Student: The target is a dynein light chain, with this sequence: MAEDLKVVIKSVDMGEEMQSEAIEVTTQAVKQSVQEKDMAAHIKREFDKKYQPTWHCIVGKSFGSYVTHETKHFIYFYIGNLAVLLFKSG

The starting minibinder is: PRRRYVILQTAKVDRDSGEIVEYIGRIYDAATGNQVASMINRPGDIDMDNVEVIERVEEFEAEDLDEIRAAAEAAQRRMEAIVARRFGR

This is the structural model for those sequences.
């Protein structure tokens, strides 16, 4: 049985299809990576490829952030006990 | 040009310690309704089942991103003061 990863969306300004893609790509990144920076790199790379540059991603259990972003291109969510911030700017 | 903004603040406060364990600020352009910025602080290692949620809305005017950031920081400090008064002392 695959382990269940609970996803909780905390803040979002993003279309429904893109939200689903963010969750799916993040799930893959978490399963394939050990370090949080590698998860972030994976997510950013996939989003740059699919939705054009420039995306930024932060993955961690604890962090502060202040970001500006393109409208409709921002999501912040938990997957398990990890927080994921993903947004497009620039 | 000077524009009007709204910040929506959500603070989750640990009921036992009175500390803010998660802060989310969302900043909107009032004319368009578009979100333009976000502030997040998550200090880690937190029991999210034992929190009280405090929400606030503030409006402000700003000419540029630096003024928006300054106003957002001031709004966060006001939220922190409210929490300290309500749960601390």
């Amino acid at each position: 049985m695959a382990e269940d990863l609970k996803v909780v969306i905390k803040s979002v300004d993003m279309g429904e299809e893109m939200q689903s893609e963010a969750i799916e790509v993040t799930t893959q990144a978490v399963k394939q990576s050990v370090q949080e920076k590698d998860m972030a790199a994976h997510i950013k790379r996939e989003f740059d490829k699919k939705y054009q540059p420039t995306w930024h991603c932060i993955v961690g259990k604890s962090f502060g952030s202040y970001v500006t972003h393109e409208t409709k291109h921002f999501i912040y969510f938990y997957i398990g006990n990890l927080a994921v911030l993903l947004f497009k700017s620039g | 040009p000077r524009r009007r903004y709204v910040i929506l603040q959500t603070a989750k406060v640990d009921r036992d310690s009175g500390e803010i364990v998660e802060y989310i600020g969302r900043i909107y352009d009032a004319a368009t309704g578009n979100q333009v910025a976000s502030m997040i602080n998550r200090p880690g290692d937190i029991d999210m089942d034992n929190v009280e949620v405090i929400e606030r809305v503030e409006e402000f005017e700003a000419e540029d991103l630096d003024e928006i950031r300054a106003a957002a920081e001031a709004a966060q400090r006001r939220m922190e003061a409210i929490v300290a008064r309500r749960f601390g002392r």

Where does it sit?

Tutor: Its third strand pairs with the target's backbone from Phe63 to His69, while side chains reach target Lys10, Tyr66, Phe74, Tyr76 and Tyr78. All structures and outcomes here are computed, not measured in experiments.

Student: What does methionine in place of the binder's Ile68 do?

Tutor: Predicted affinity increases. Isoleucine, in the first helix, only grazes target Tyr66; methionine also brushes Thr68. Its longer, flexible chain may fit better, though both contacts are faint. This variant becomes the parent sequence.

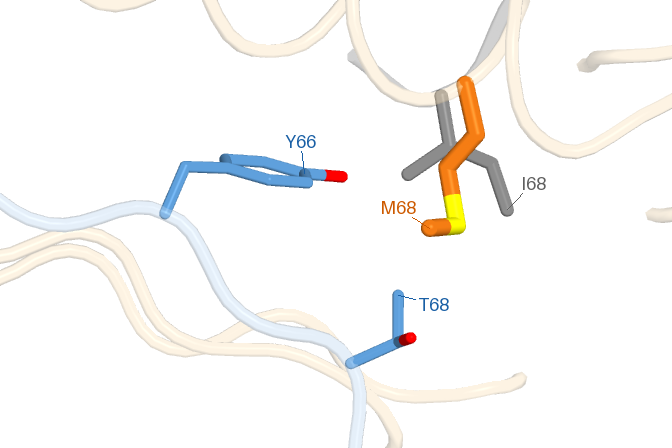
Methionine (orange) in place of Ile68 (gray), with target Tyr66 and Thr68 (blue). The close-ups each come from a single predicted structure, whose polar contacts are dashed; the description keeps to bonds found in a majority of the models.

Student: And proline for Glu22, with histidine for Gln35?

Tutor: Predicted affinity falls sharply, and no reliable binding pose emerges. Glu22, in the second strand, made a salt bridge with target Lys10 and a hydrogen bond to Tyr78; the loop residue Gln35 hydrogen-bonded to target His69. Proline lacks the charge and suits strands poorly, but either change could be responsible.

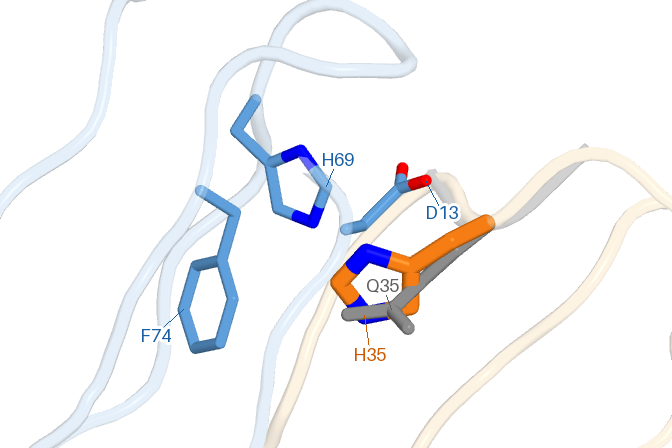
Histidine in place of Gln35, overlaid on the parent's pose, with target Asp13, His69 and Phe74.

Student: What about serine for Ala37, glycine for Pro43, threonine for Arg69 and glutamate for Ala72?

Tutor: That is predicted to be deleterious. Position 37 loosens against target Thr68, position 43 loses its backbone hydrogen bond to Ser62, and the Lys10 salt bridge disappears. Glu72 now lies against target Tyr66, but binder positions 27 and 69 draw away from that ring.

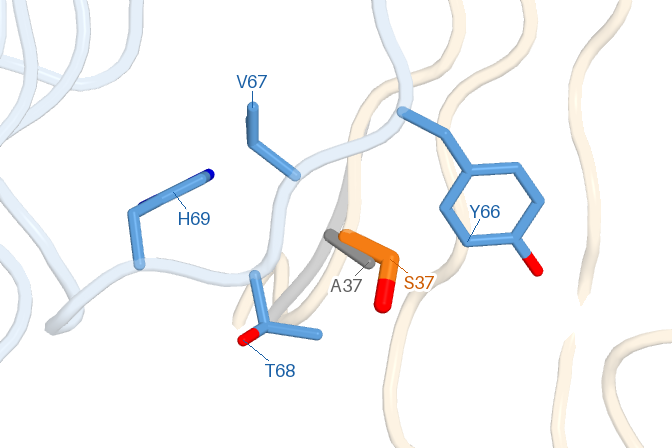
Serine in place of Ala37, with target Tyr66, Val67, Thr68 and His69.

Student: Methionine in place of Glu22, and asparagine in place of Ala37?

Tutor: A large predicted loss, with no dependable pose. Methionine cannot pair with the charge of target Lys10, and asparagine may crowd Thr68, where alanine nestled. Their effects cannot be separated.

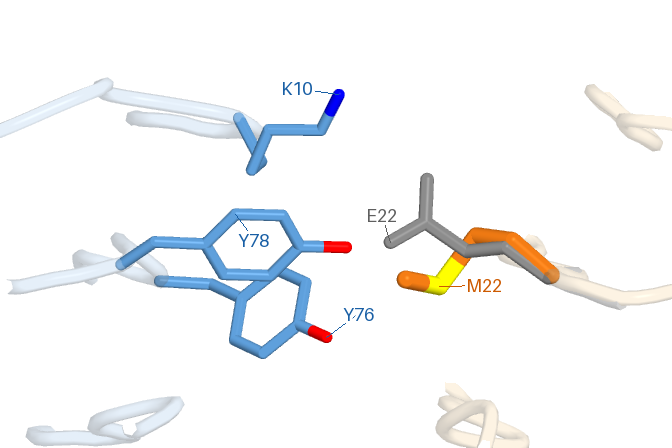
Methionine in place of Glu22, overlaid on the parent's pose, with target Lys10, Tyr76 and Tyr78.

Student: How do glutamate for Gln35 and lysine for Arg42 fare?

Tutor: They come out far behind in the prediction, and the pose is uncertain. Glutamate might be repelled by target Asp13. Lysine keeps the charge of Arg42 but lacks its flat tip, which may matter at the end of the third strand, where arginine lay against target Tyr78 and Ala83.

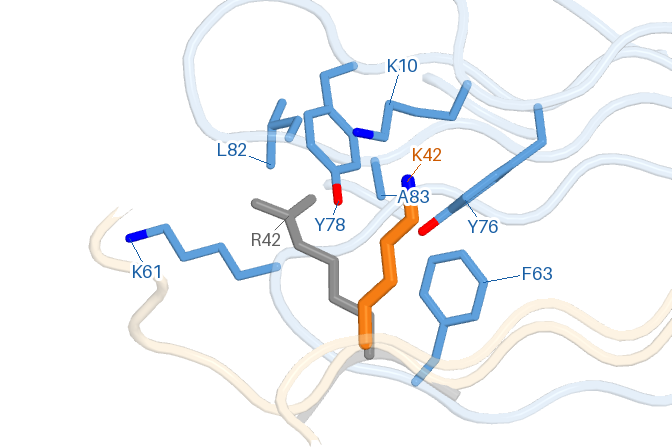
Lysine in place of Arg42, overlaid on the parent's pose, with target Lys61, Phe63, Tyr78 and Ala83.

Student: Take leucine for Lys12, arginine for Gln35, serine for Pro43 and glutamate for Met48.

Tutor: Predicted affinity rises substantially. Leucine removes a positive charge beside target Lys10, probably easing repulsion. Arg35 trades glutamine's hydrogen bond to His69 for one to Ser11, stays against Asp13 and reaches Phe74. Ser43 and Glu48 make only glancing contacts, but binder Ser38 gains a hydrogen bond to target His69, and binder Gly44 pairs with the backbone of Lys61. No single change can take the credit; all four enter the parent sequence.

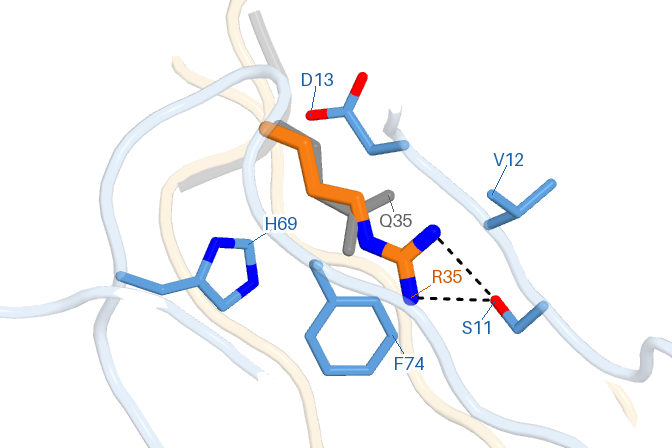
Arginine in place of Gln35, with target Ser11, Asp13, His69 and Phe74.

Student: What happens with serine in place of Asp45?

Tutor: Predicted affinity decreases. Neither residue makes lasting contact with the target from this loop. Binder Ile24 slips off target Ser11, but the contacts offer no clear explanation.

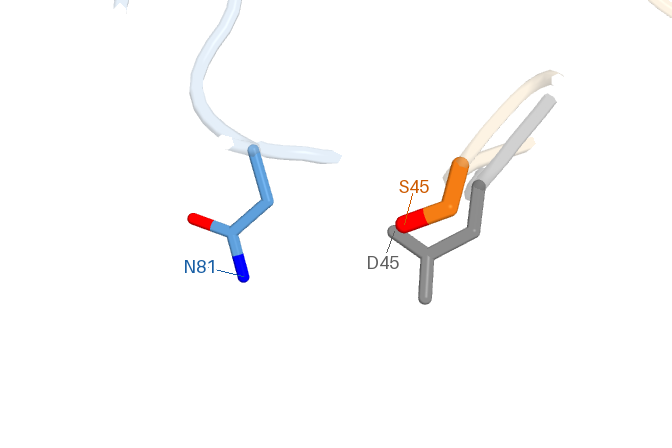
Serine in place of Asp45, with target Asn81.

Student: Leucine for Ile24, isoleucine for Arg35, glutamate for Arg42 and glutamine for Glu48?

Tutor: The set is predicted to be strongly deleterious. Leu24 no longer rests on target Tyr76, Ile35 gives up Ser11 and Phe74, and Gln48 loses a faint contact with Tyr78. Glu42 hydrogen-bonds to both tyrosines but loses the bond to Lys61, while binder Glu22 lets go of Tyr76. The new bonds apparently do not compensate.

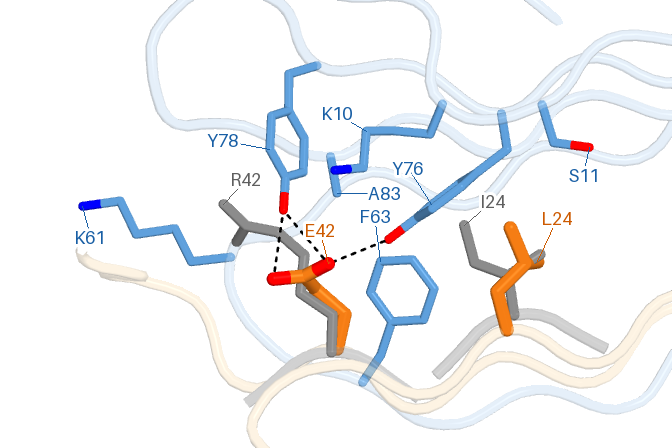
Glutamate in place of Arg42 and leucine in place of Ile24, with target Lys10, Ser11, Lys61, Tyr76 and Tyr78.

Student: Consider valine for Ile27, threonine for Val36, and histidines for Arg69 and Ala72.

Tutor: Predicted affinity falls steeply. Both histidines hydrogen-bond to target Tyr66, but the shorter Val27 no longer reaches it. Thr36 loses the backbone pairing with target His69, and binder Ala37 lifts off Thr68, suggesting that this end of the strand frays.

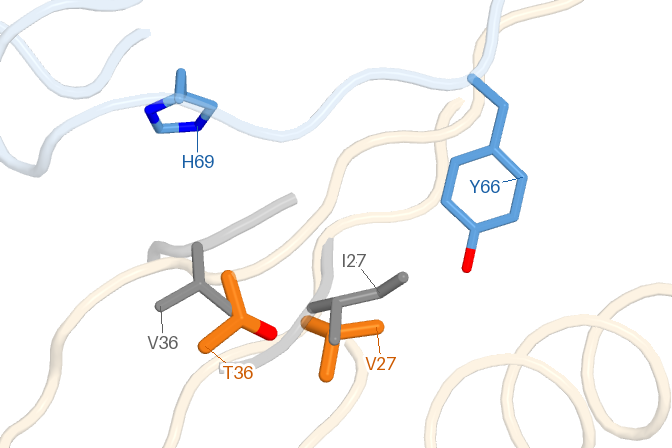
Threonine in place of Val36 and valine in place of Ile27, with target Tyr66 and His69.

Student: And threonine for Arg35, phenylalanine for Ala37, glutamine for Met39 and phenylalanine for Arg69?

Tutor: This variant comes out well behind in the prediction. Thr35 hydrogen-bonds to target Asp13 but abandons Ser11 and Phe74. Phe37 merely skims Thr68, perhaps being too bulky to settle there. Gln39 adds a hydrogen bond to Tyr66 and Phe69 stays against that ring, yet the Lys10 salt bridge is lost.

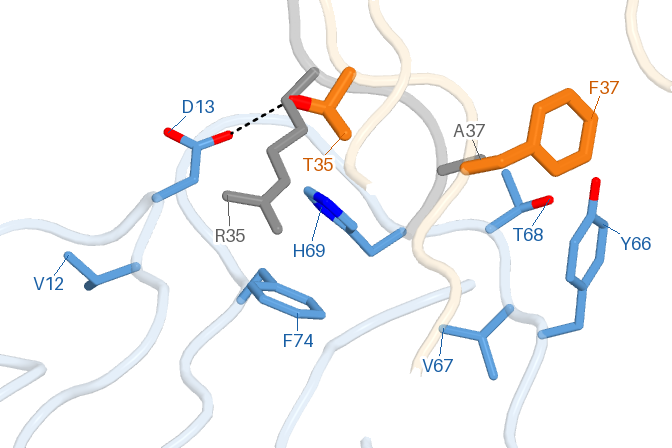
Threonine in place of Arg35 and phenylalanine in place of Ala37, with target Asp13, Thr68, His69 and Phe74.

Student: What of leucine for Asn34, asparagine for Val36, histidine for Ile40 and tryptophan for Glu48?

Tutor: The predicted loss is large. Leu34 loosens against target Thr71, and Asn36 loses the backbone pairing with His69. His40 adds hydrogen bonds but leaves Leu85, placing a polar ring in a largely hydrophobic patch, which may be costly. Trp48 does gain contact with target Lys10 and Tyr78.

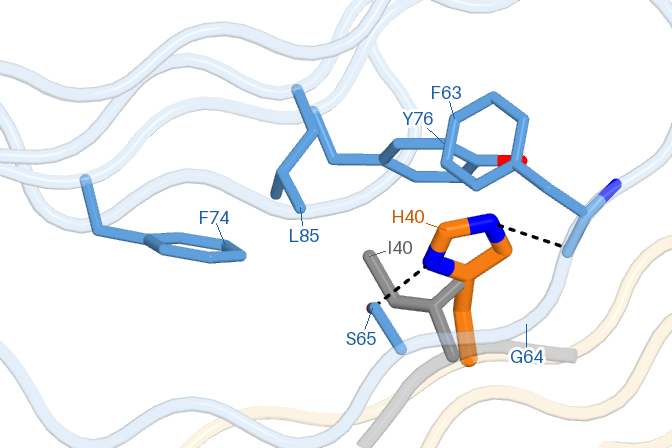
Histidine in place of Ile40, with target Phe63, Ser65, Tyr76 and Leu85.

Student: Tyrosine in place of Asn41, with alanine in place of Leu65?

Tutor: That brings a predicted gain, and both join the parent sequence. Like asparagine, Tyr41 only brushes target Phe63 and Gly64, and helix position 65 stays clear of the target. Binder Ile40 gains contact with Phe74 and Ser43 bonds to the target's Ser62, though Arg42 leaves Ala83. Tyrosine favors strands and might steady this one, but that is conjecture.

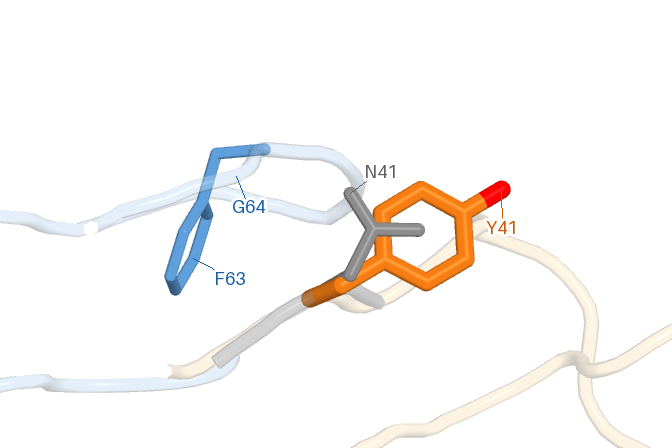
Tyrosine in place of Asn41, with target Phe63 and Gly64.

Student: How about glutamate for Ala31, alanine for Ser43, leucine for Ile54 and arginine for Val57?

Tutor: Predicted affinity decreases. Ala43 keeps the backbone hydrogen bond to target Ser62, and the other three positions have no stable target contact. Binder Arg42 loses its hydrogen bond to Tyr78, but the cause is unclear.

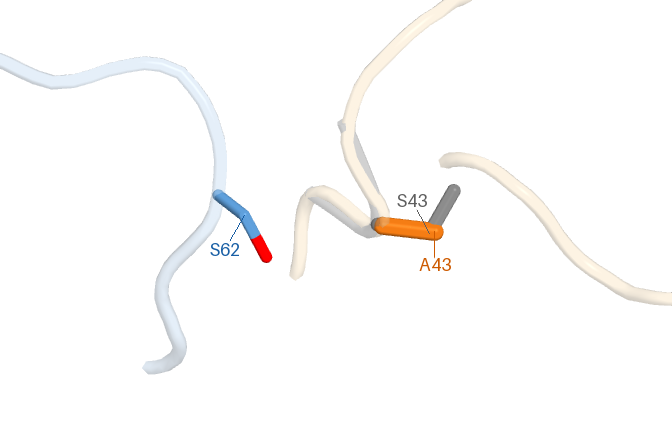
Alanine in place of Ser43, with target Ser62.

Student: What does serine in place of Ala37 do alone?

Tutor: Predicted affinity falls markedly. Alanine's snug contact with target Thr68 becomes a hydrogen bond, which may not repay the cost of taking a hydroxyl out of water. A preference for a small nonpolar side chain would also fit the asparagine and phenylalanine variants.

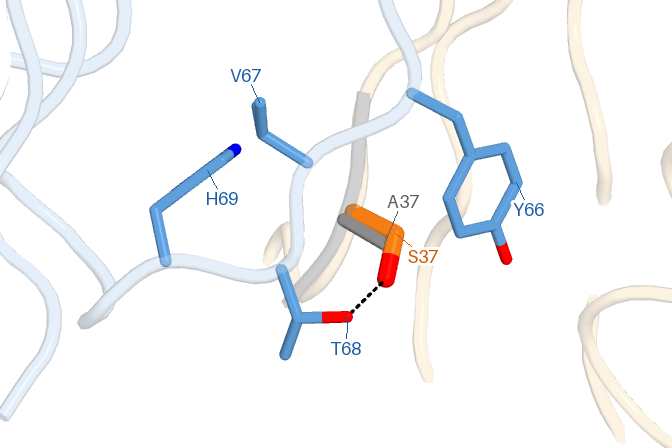
Serine in place of Ala37, with target Tyr66, Val67, Thr68 and His69.

Student: And asparagine in place of Ser38?

Tutor: It is predicted to be deleterious. Asparagine keeps serine's contacts with target Val67, His69 and Phe74, but its extra bulk may displace its neighbors: binder Arg35 leaves Phe74, and Ile40 loses Phe63 and a hydrogen bond to Ser65.

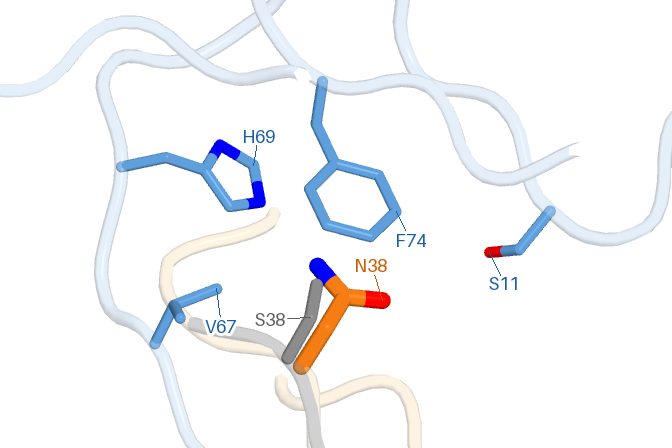
Asparagine in place of Ser38, with target Ser11, Val67, His69 and Phe74.

Student: What about arginines for Leu12 and Glu22, serine for Ala37 and tyrosine for Arg42?

Tutor: They come out far behind in the prediction, without a trustworthy pose. Both arginines would probably repel target Lys10, tyrosine may disturb the hydrogen bonds Arg42 made around Lys61 and Tyr78, and Ser37 is already unfavorable alone.

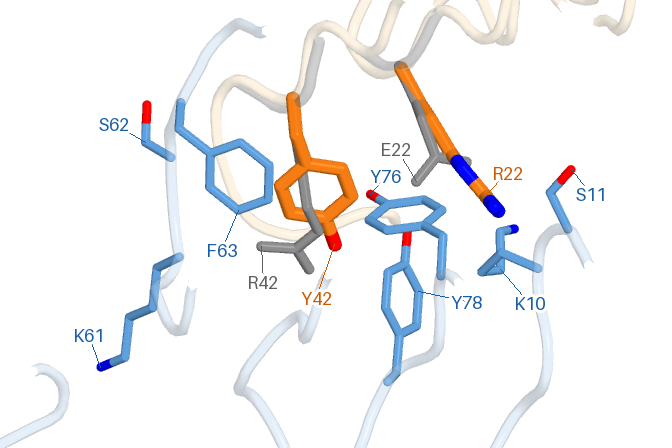
Tyrosine in place of Arg42 and arginine in place of Glu22, overlaid on the parent's pose, with target Lys10, Lys61, Tyr76 and Tyr78.

Student: Which design is best overall?

Tutor: The one carrying Leu12, Arg35, Tyr41, Ser43, Glu48, Ala65 and Met68. It has a confidently modelled interface and far higher predicted affinity than the start: PRRRYVILQTALVDRDSGEIVEYIGRIYDAATGNRVASMIYRSGDIDEDNVEVIERVEEFEAEDADEMRAAAEAAQRRMEAIVARRFGR

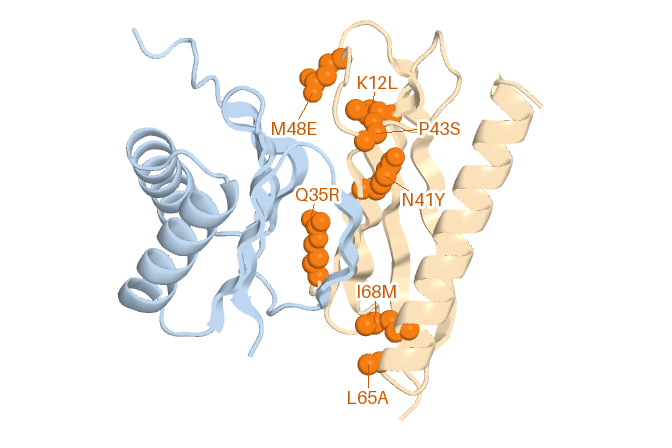
The final complex, target pale blue and binder pale orange, with changed side chains as orange spheres.

Student: So what does this target want from a binder?

Tutor: The predictions favor unbroken backbone pairing, from binder Val36 at target His69 to Gly44 at Lys61. Along that stretch they favor small side chains at 37 and 38, hydrophobic Ile40 against Phe63, Phe74 and Tyr76, and Arg42 against Tyr78. Around it, they favor Glu22 and a neutral residue 12 by target Lys10, long Arg35 reaching Ser11 and Phe74, Ile24 on Tyr76, and Ile27, Met39 and Arg69 around Tyr66. Many of these preferences rest on combined changes, so they are tentative. The predictions argue against positive charge near Lys10, polar or bulky residues at 37, and adding hydrogen bonds at the expense of close packing or strand pairing.